Fitting a nanobody to a bacterial tRNA methyltransferase

How does a protein grip a surface where greasy side chains, charges and exposed backbone lie side by side? That is the problem posed by this site, a patch of loops and helices on a putative bacterial tRNA (cytidine(34)-2'-O)-methyltransferase.

The target: MERHIVLVEPEIHWNTGNIGRTCLGAGADLHLIKPLGFSLDSSHVKRAGLDYWEKVRLHTWGSFDEFSAKMQNAPDETLLFSKLGARPFWDMPSHMTRLFLVLGAETRGLPQGVLDQYPGNVYHVPITNEIRSLNLSTTAGIVLYESMRGLPPGHAWK

The starting nanobody: QVQLVESGGGLVQAGGSLRLSCAASGNFLGIYLRGWYRQTPGSQRELVATIEYENGEFAGNTNYVDSVKGRFTISGDNAKNTVYLQMSSLKPEDTAVYYCNLIEYDEETGDIYAYWGQGTQVTVSS

Structure prediction before any mutation:
Amino acid sequence: MERHIVLVEPEIHWNTGNIGRTCLGAGADLHLIKPLGFSLDSSHVKRAGLDYWEKVRLHTWGSFDEFSAKMQNAPDETLLFSKLGARPFWDMPSHMTRLFLVLGAETRGLPQGVLDQYPGNVYHVPITNEIRSLNLSTTAGIVLYESMRGLPPGHAWK
Amino acid sequence: QVQLVESGGGLVQAGGSLRLSCAASGNFLGIYLRGWYRQTPGSQRELVATIEYENGEFAGNTNYVDSVKGRFTISGDNAKNTVYLQMSSLKPEDTAVYYCNLIEYDEETGDIYAYWGQGTQVTVSS
Repeated sequence: MERHIVLVEPEIHWNTGNIGRTCLGAGADLHLIKPLGFSLDSSHVKRAGLDYWEKVRLHTWGSFDEFSAKMQNAPDETLLFSKLGARPFWDMPSHMTRLFLVLGAETRGLPQGVLDQYPGNVYHVPITNEIRSLNLSTTAGIVLYESMRGLPPGHAWK
Repeated sequence: QVQLVESGGGLVQAGGSLRLSCAASGNFLGIYLRGWYRQTPGSQRELVATIEYENGEFAGNTNYVDSVKGRFTISGDNAKNTVYLQMSSLKPEDTAVYYCNLIEYDEETGDIYAYWGQGTQVTVSS
């Protein structure tokens, strides 16, 4: 079972660091699609990821197209998460052997060019009217662990 | 509660220079990041440059999209709550509406807020 978190143009190093810890804990890979709003060489990224950051299975890409060309992510393996998604996240396929969970920038969401490539696979995390949105790291954790509910990972769990 | 005003746009010949300014005013909760973005008709906004805050002041950490590295410089003046984008060696493909933004972090709630200016046009003639 492979799970991949894909952050497209993330802006805030704290969220990326926290998501990296979540990926490591879930046995998932983390992909960052440039441009980033922060420098990966910054001590701020390392502080946000604590001592886990160096263990994260991290991949960086110059564009989403570069990522897709290399990873060969099929449409049925690629789920996009956006407030505009027509389907709630709990309707996602969780039995797939490989999934890419694609999330956008904290303040700008997903680029339209990415959304247009996967029009039937856009999901949202339902929220009440009391808030405008969830933090990106919270959303990433929710959708990552939901994606694993169908099959246990091959790792030992606590 | 935060307002951003851009200035310094205009028409310039290729190879020329411009300096954009973005003054911020209002009641701040805690500034985390300032940035410049640009947009052409029919496209989404793209990142140009960012500069980080630390302890309420510009920290000096900067980030640039590859297409502008070595030609553009972001800087800030904390006393004026103003960020600048110094643009040099301008090319026709730099023609766009340039927007500044400000990202706030609320220490009590952990919430992140983004504010945008109205934009300033930069036109680079060949």

Numbering runs sequentially along each chain rather than by an antibody scheme. Every structure here is computed, and each mutation's effect is inferred from those models rather than measured. Each step mutates the best design so far, called the template. Mutated residues always belong to the binder.

1. Ile112 in CDR3 rests against the target's Ile12. Does Ile112→Arg gain or lose affinity? It is predicted to lose a great deal, and no reliable pose emerges. A long, charged side chain probably suits this greasy neighbour poorly. The template stands.

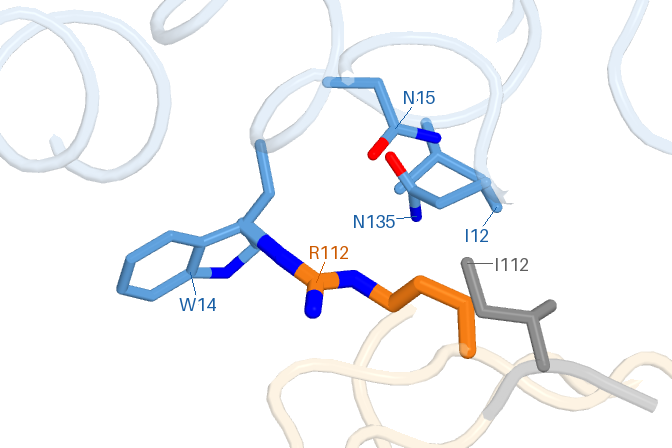
Ile112→Arg near Ile12, Trp14, Asn15 and Asn135, with the old side chain gray, the new one orange and target residues blue. Dashes in these pictures mark polar contacts in a single prediction; the discussion ignores those that don't recur across predictions.

2. Tyr113 in CDR3 has no lasting contact with the target. What happens to binding with Tyr113→Glu? It is predicted to go up, and this becomes the template. Glu113 only grazes the target's Arg132, but their opposite charges plausibly attract. The binder's Ile31 also gains contact with the target's His44, and its Asn61 with Ser39 and Ser42.

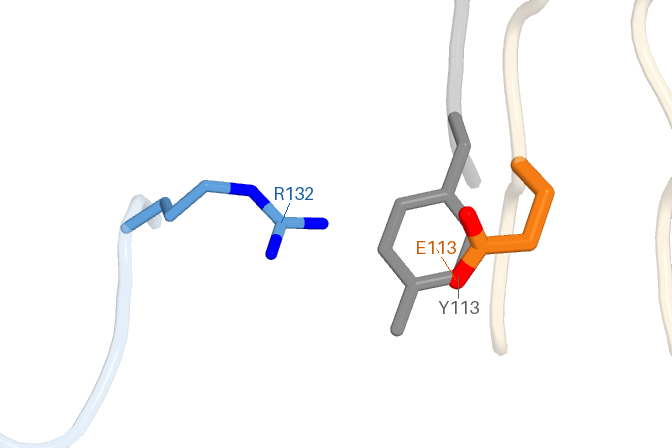
Tyr113→Glu beside the target's Arg132.

3. Glu107 in CDR3 lies against the target's Trp14 and forms a salt bridge with its Arg47. Is Glu107→His likely to make the binder stickier? No, it is predicted to be less sticky, and is dropped. Histidine still meets Trp14, but the salt bridge goes, a likely cost. New hydrogen bonds from the binder's Tyr32 to the target's His13 do not compensate.

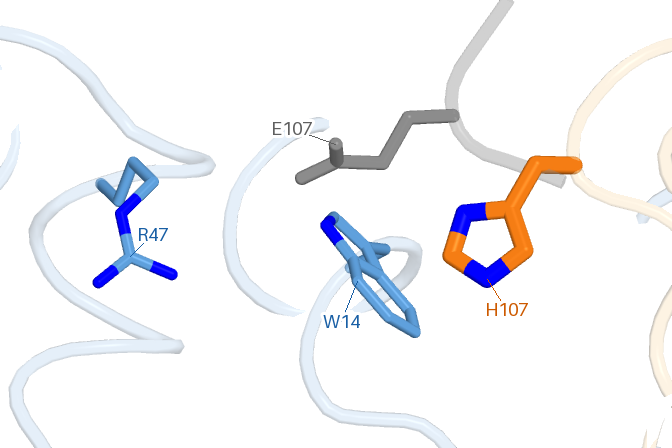
Glu107→His with the target's Trp14 and Arg47.

4. In CDR2, Thr50 touches the target's Gly37 and hydrogen-bonds to its backbone, while Glu54 pairs with the target's Arg47. Is binding diminished by Thr50→Ile with Glu54→Gln? Yes, predicted binding falls sharply, with no dependable pose, so neither is kept. Added bulk against the backbone or the missing charge could be responsible.

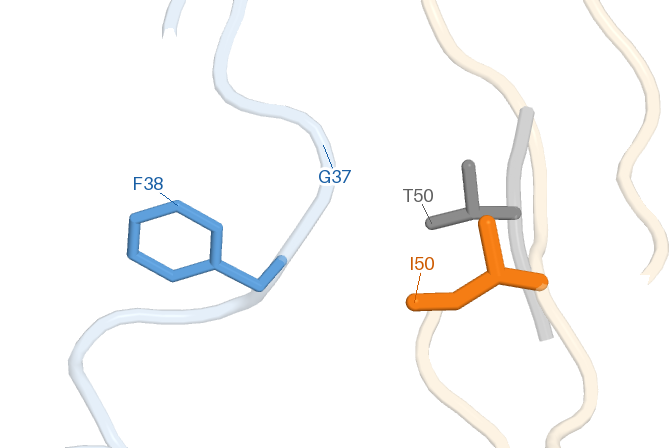
Thr50→Ile by the target's Gly37 and Phe38.

5. In CDR1, Ile31 contacts the target's Trp14 and His44, and Leu33 its His13. Do Ile31→Phe and Leu33→Arg gain or lose affinity? The pair is predicted to lose heavily and is discarded. Phe31 shifts to His13, and Arg33 hydrogen-bonds to the target's His13 and the backbone of Glu11 and Gly37. Yet the binder's Thr50, Glu52 and Asn61 each lose a contact, suggesting that the larger side chains unsettle the fit.

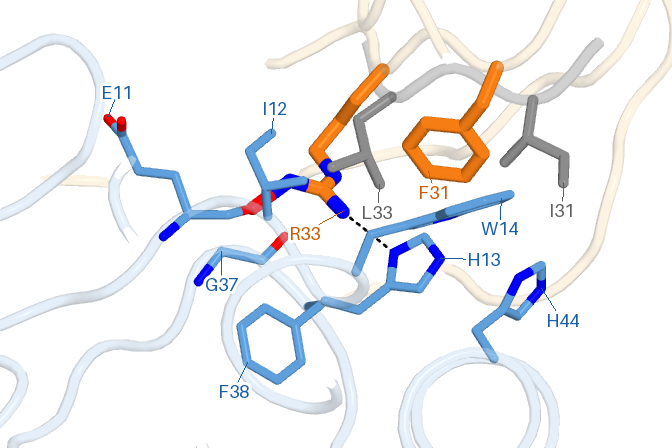
Ile31→Phe and Leu33→Arg among the target's Glu11, His13, Trp14, Gly37 and His44.

6. In CDR3, Ile103 leans on the target's Ile12, and Tyr105 on its Trp14. What happens to binding with Ile103→Lys and Tyr105→Ser? It is expected to go far down, leaving the template unchanged. Lys103 reaches the target's Glu11 and Ile12, and Ser105 touches and hydrogen-bonds to Trp14. These polar residues may be poor substitutes for a branched hydrocarbon and a broad ring.

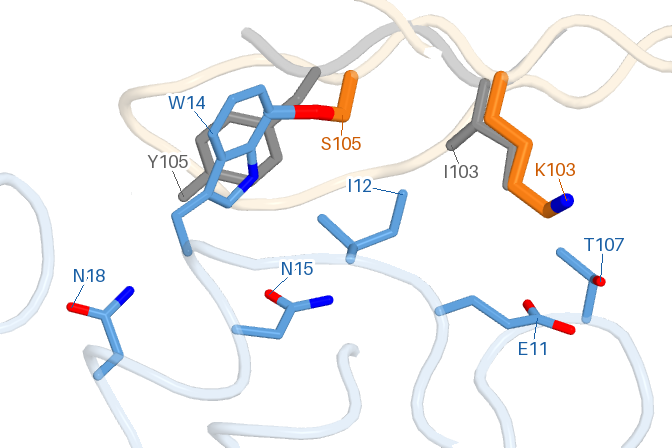
Ile103→Lys and Tyr105→Ser near the target's Glu11, Ile12 and Trp14.

7. Ile31 still touches the target's Trp14 and His44, and Ile103 its Ile12. Are Ile31→Thr and Ile103→Val likely to make the binder stickier? No, the model makes it less sticky, and both are set aside. Thr31 holds no steady contact, and Val103 merely brushes the target's Ile12 and Thr107. Either shorter side chain may leave a gap.

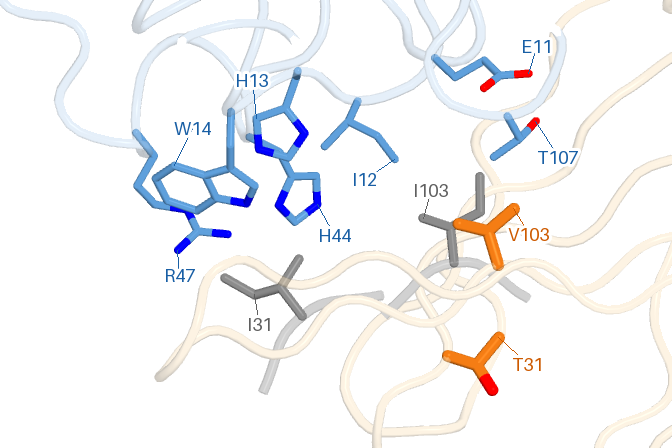
Ile31→Thr and Ile103→Val with the target's Ile12, Trp14, His44 and Thr107.

8. Thr50 bonds to the target's Gly37 backbone, and Glu107 meets its Trp14 and Arg47. Is binding diminished by Thr50→Ser with Glu107→Lys? Yes, greatly in the prediction, and the template stays. Ser50 keeps the hydrogen bond but packs less, while Lys107 keeps Trp14 but loses the salt bridge. Given step 3, placing a positive charge near Arg47 is the likelier culprit.

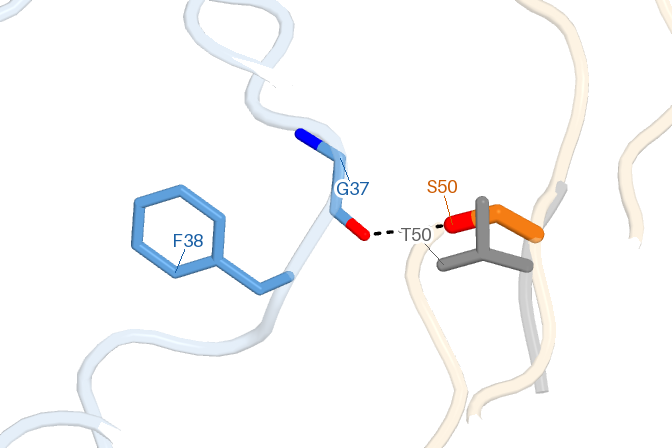
Thr50→Ser by the target's Gly37 and Phe38.

9. Leu33 lies against the target's His13, while Ile112 now only skims its Ile12, Asn15 and Asn135. Do Leu33→Gln and Ile112→Val gain or lose affinity? They are predicted to gain, and both enter the template. Gln33 hydrogen-bonds to the target's Gly37 backbone, and Val112 settles against its Glu106. The binder's Tyr32 engages the target's Ile12 and His13, while its Ile31, Thr50 and Glu52 give up contacts. An amide suits exposed backbone, but either mutation could deserve the credit.

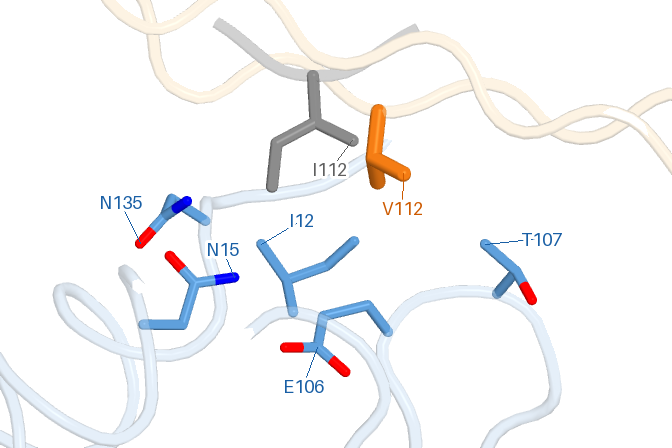
Ile112→Val among the target's Ile12, Asn15, Glu106, Thr107 and Asn135.

10. Tyr32 in CDR1 covers the target's Ile12, His13 and Trp14, hydrogen-bonding to His13's side chain and backbone. Glu113 now forms a salt bridge with the target's Arg132. What happens to binding with Tyr32→Phe and Glu113→Asp? It is predicted to go down, so neither is retained. Asp113 preserves the bridge, whereas Phe32 loses both hydrogen bonds and the Trp14 contact, which points toward the missing hydroxyl.

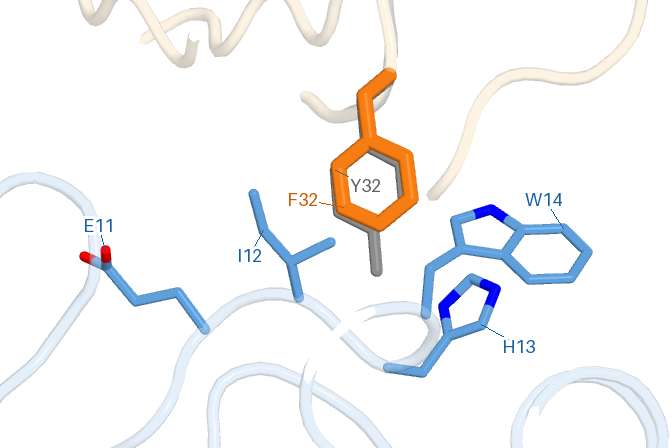
Tyr32→Phe beside the target's Ile12, His13 and Trp14.

11. Gln33 bonds to the target's Gly37 backbone, and Ala114 in CDR3 touches its Thr107. Are Gln33→Tyr and Ala114→Gly likely to make the binder stickier? No, it is modelled as far less sticky, and the template holds. Tyr33 meets the target's Ile12 and takes over the His13 hydrogen bonds from the binder's Tyr32, while Gly114 hardly reaches Thr107. The new ring seems to displace existing bonds, and glycine may loosen the loop.

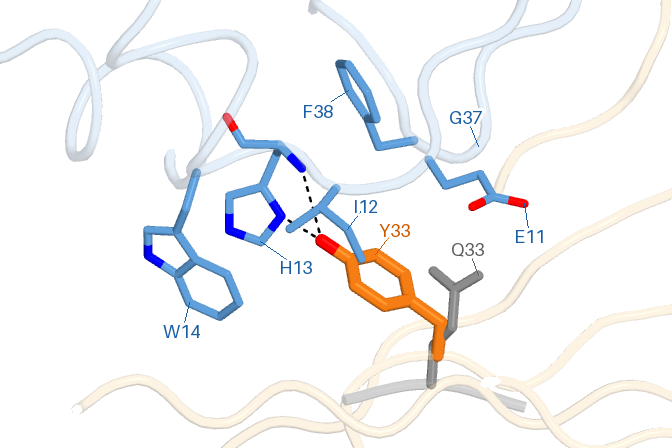
Gln33→Tyr near the target's Ile12, His13 and Gly37.

12. Tyr105 now spans the target's Ile12 and Trp14 and hydrogen-bonds to its Asn15. Is binding diminished by Tyr105→Leu? Yes, the predicted loss is large, and the mutation is dropped. Leucine retains only Trp14, which the binder's Tyr32 and Glu107 stop touching. Being greasy is apparently not enough, and a broad, flat ring may be needed.

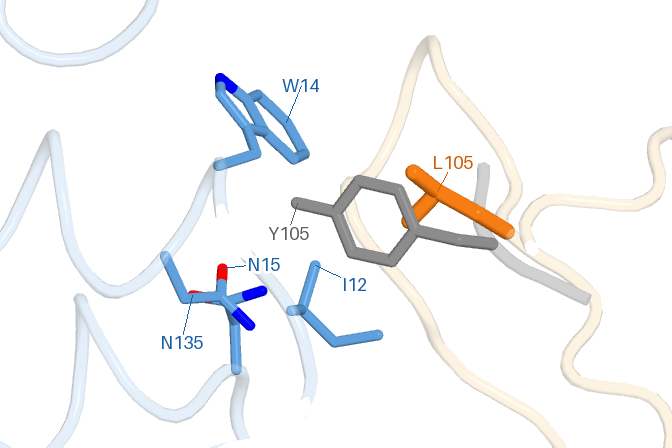
Tyr105→Leu with the target's Ile12, Trp14 and Asn15.

13. Ile103 now rests on the target's Thr107, and Tyr105 meets its Ile12, Trp14 and Asn15. Do Ile103→Thr and Tyr105→Phe gain or lose affinity? They are predicted to lose, and are not carried forward. Thr103 has no stable contact, while Phe105 keeps Ile12 and Trp14 but cannot bond to Asn15. Either loss might explain the result.

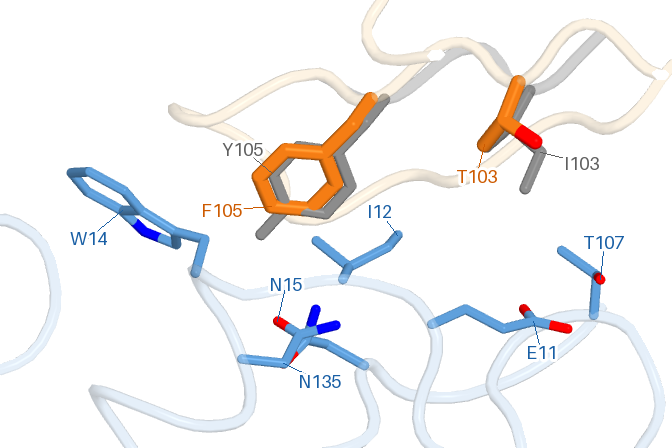
Ile103→Thr and Tyr105→Phe near the target's Ile12, Trp14, Asn15 and Thr107.

14. Gly30 in CDR1 makes no regular target contact, and Glu52 in CDR2 now hydrogen-bonds to the target's His44. What happens to binding with Gly30→Asn and Glu52→Asn? It is predicted to go up, making this the template. Asn30 also stays clear of the target, Asn52 only grazes His44, and the binder's Tyr32 leaves the target's Trp14. The contacts do not explain the gain.

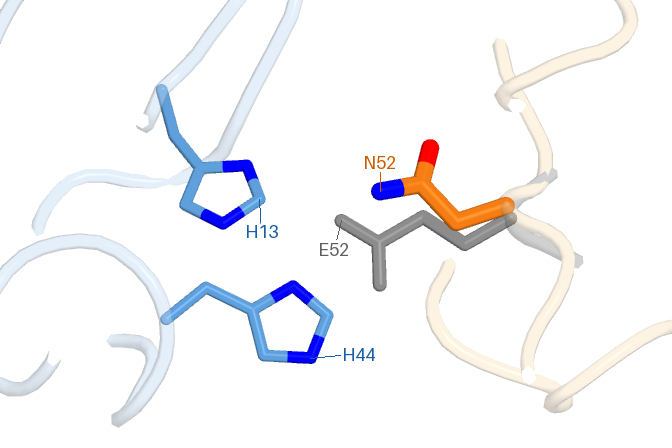
Glu52→Asn by the target's His13 and His44.

15. Tyr105 still meets the target's Ile12, Trp14 and Asn15, and Val112 sits against its Glu106 and Thr107. Are Tyr105→Pro and Val112→Ser likely to make the binder stickier? No, it is expected to be much less sticky, so both are discarded. Pro105 keeps only Trp14, and Ser112 just skims Ile12 and Thr107. The binder's Asp111 gains a hydrogen bond to the target's Ser133, but its Gly110 loses one to Asn135. CDR3 probably loses both packing and shape.

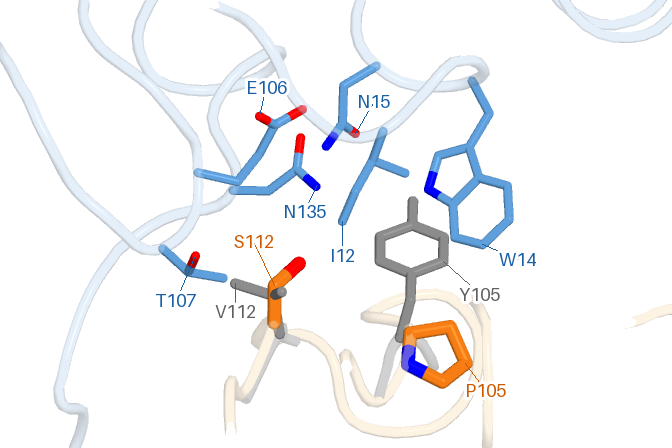
Tyr105→Pro and Val112→Ser among the target's Ile12, Trp14, Glu106, Thr107 and Asn135.

16. Tyr32 touches the target's Ile12 and bonds twice to its His13, while Glu107 lies on its Trp14. Is binding diminished by Tyr32→Ile with Glu107→Tyr? Yes, steeply in the model, and the template remains. Both new residues touch Trp14 and Ile32 keeps Ile12, but the His13 bonds vanish, and the binder's Tyr105 loses Ile12 and Asn15. As in step 10, removing Tyr32's hydrogen bonds may be costly, though losing the acid could also matter.

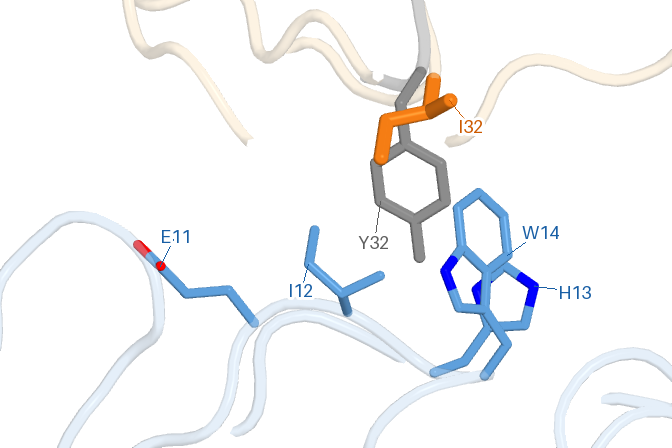
Tyr32→Ile beside the target's Ile12, His13 and Trp14.

17. Thr50 hydrogen-bonds to the target's Gly37 backbone, and Tyr105 to its Asn15 while covering Ile12 and Trp14. Do Thr50→Ala and Tyr105→Phe gain or lose affinity? Neither; predicted affinity is roughly conserved, and the template is unchanged. Ala50 scarcely touches Gly37, while Phe105 rests against Ile12, Trp14 and Asn15. Both hydroxyls appear dispensable, which casts suspicion on Ile103→Thr in step 13.

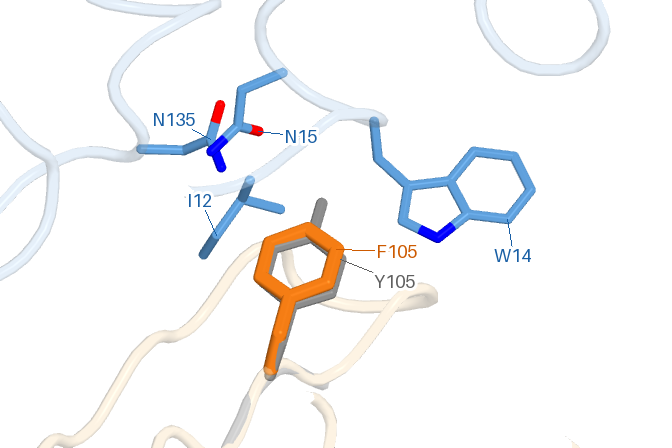
Tyr105→Phe with the target's Ile12, Trp14 and Asn15.

18. Ile103 now lightly touches the target's Glu11, Ile12 and Thr107, and the backbone of Gly110 in CDR3 hydrogen-bonds to its Asn135. What happens to binding with Ile103→Ser and Gly110→Ser? It is predicted to go far down, with no trustworthy pose, and neither is kept. Ile103 may support the loop, or position 110 may need glycine's flexibility.

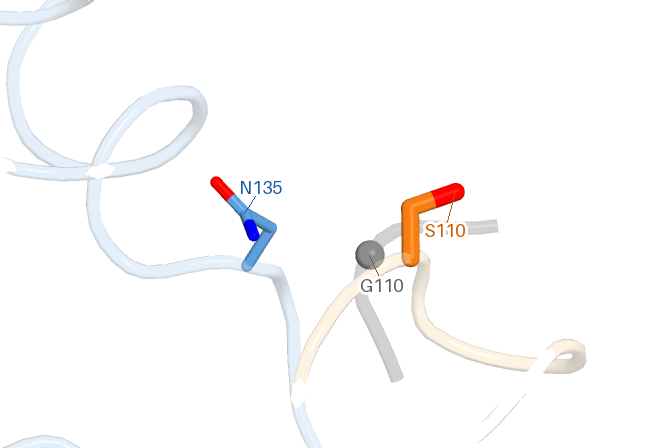
Gly110→Ser by the target's Asn135.

The best design comes from step 14 and carries Gly30→Asn, Leu33→Gln, Glu52→Asn, Ile112→Val and Tyr113→Glu. It is predicted to bind far better than the starting nanobody, through a confidently modelled interface.

Its sequence: QVQLVESGGGLVQAGGSLRLSCAASGNFLNIYQRGWYRQTPGSQRELVATINYENGEFAGNTNYVDSVKGRFTISGDNAKNTVYLQMSSLKPEDTAVYYCNLIEYDEETGDVEAYWGQGTQVTVSS

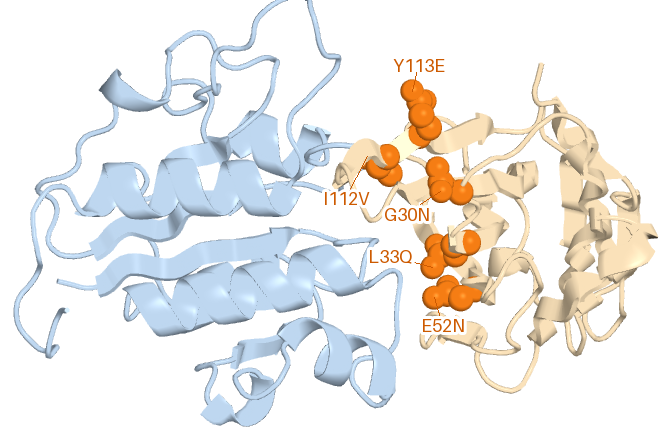
The final complex, with the target pale blue, the binder pale orange and side chains that differ from the start as orange spheres.

So what does this target want? Around its Ile12, His13 and Trp14, the predictions favor two aromatic residues on the binder: tyrosine at 32, which can hydrogen-bond to His13, and tyrosine or phenylalanine at 105. They favor an acid at binder position 113, facing the target's Arg132, and glutamate retained at 107, beside its Trp14. The preferred design also has glutamine at 33 for the target's Gly37 backbone, isoleucine at 103, and compact hydrophobic residues at 112 and 114 against its Glu106 and Thr107.

The binder's framework supplies further contacts, untested by mutation: Tyr37 with the target's Arg108, Gln44 with Pro111 and Gln112, Leu47 and Val65 with Pro35, Asn61 with His44, and Asn63 with Leu36 and Phe38.

The predictions argue against arginine at binder position 112 and against losing the ring at 105. Less certainly, since these mutations came in pairs, they disfavor lysine at 107, bulky residues at 33 or 50, and smaller or polar ones at 103. New hydrogen bonds alone are a poor guide, as several variants gain them while losing predicted affinity.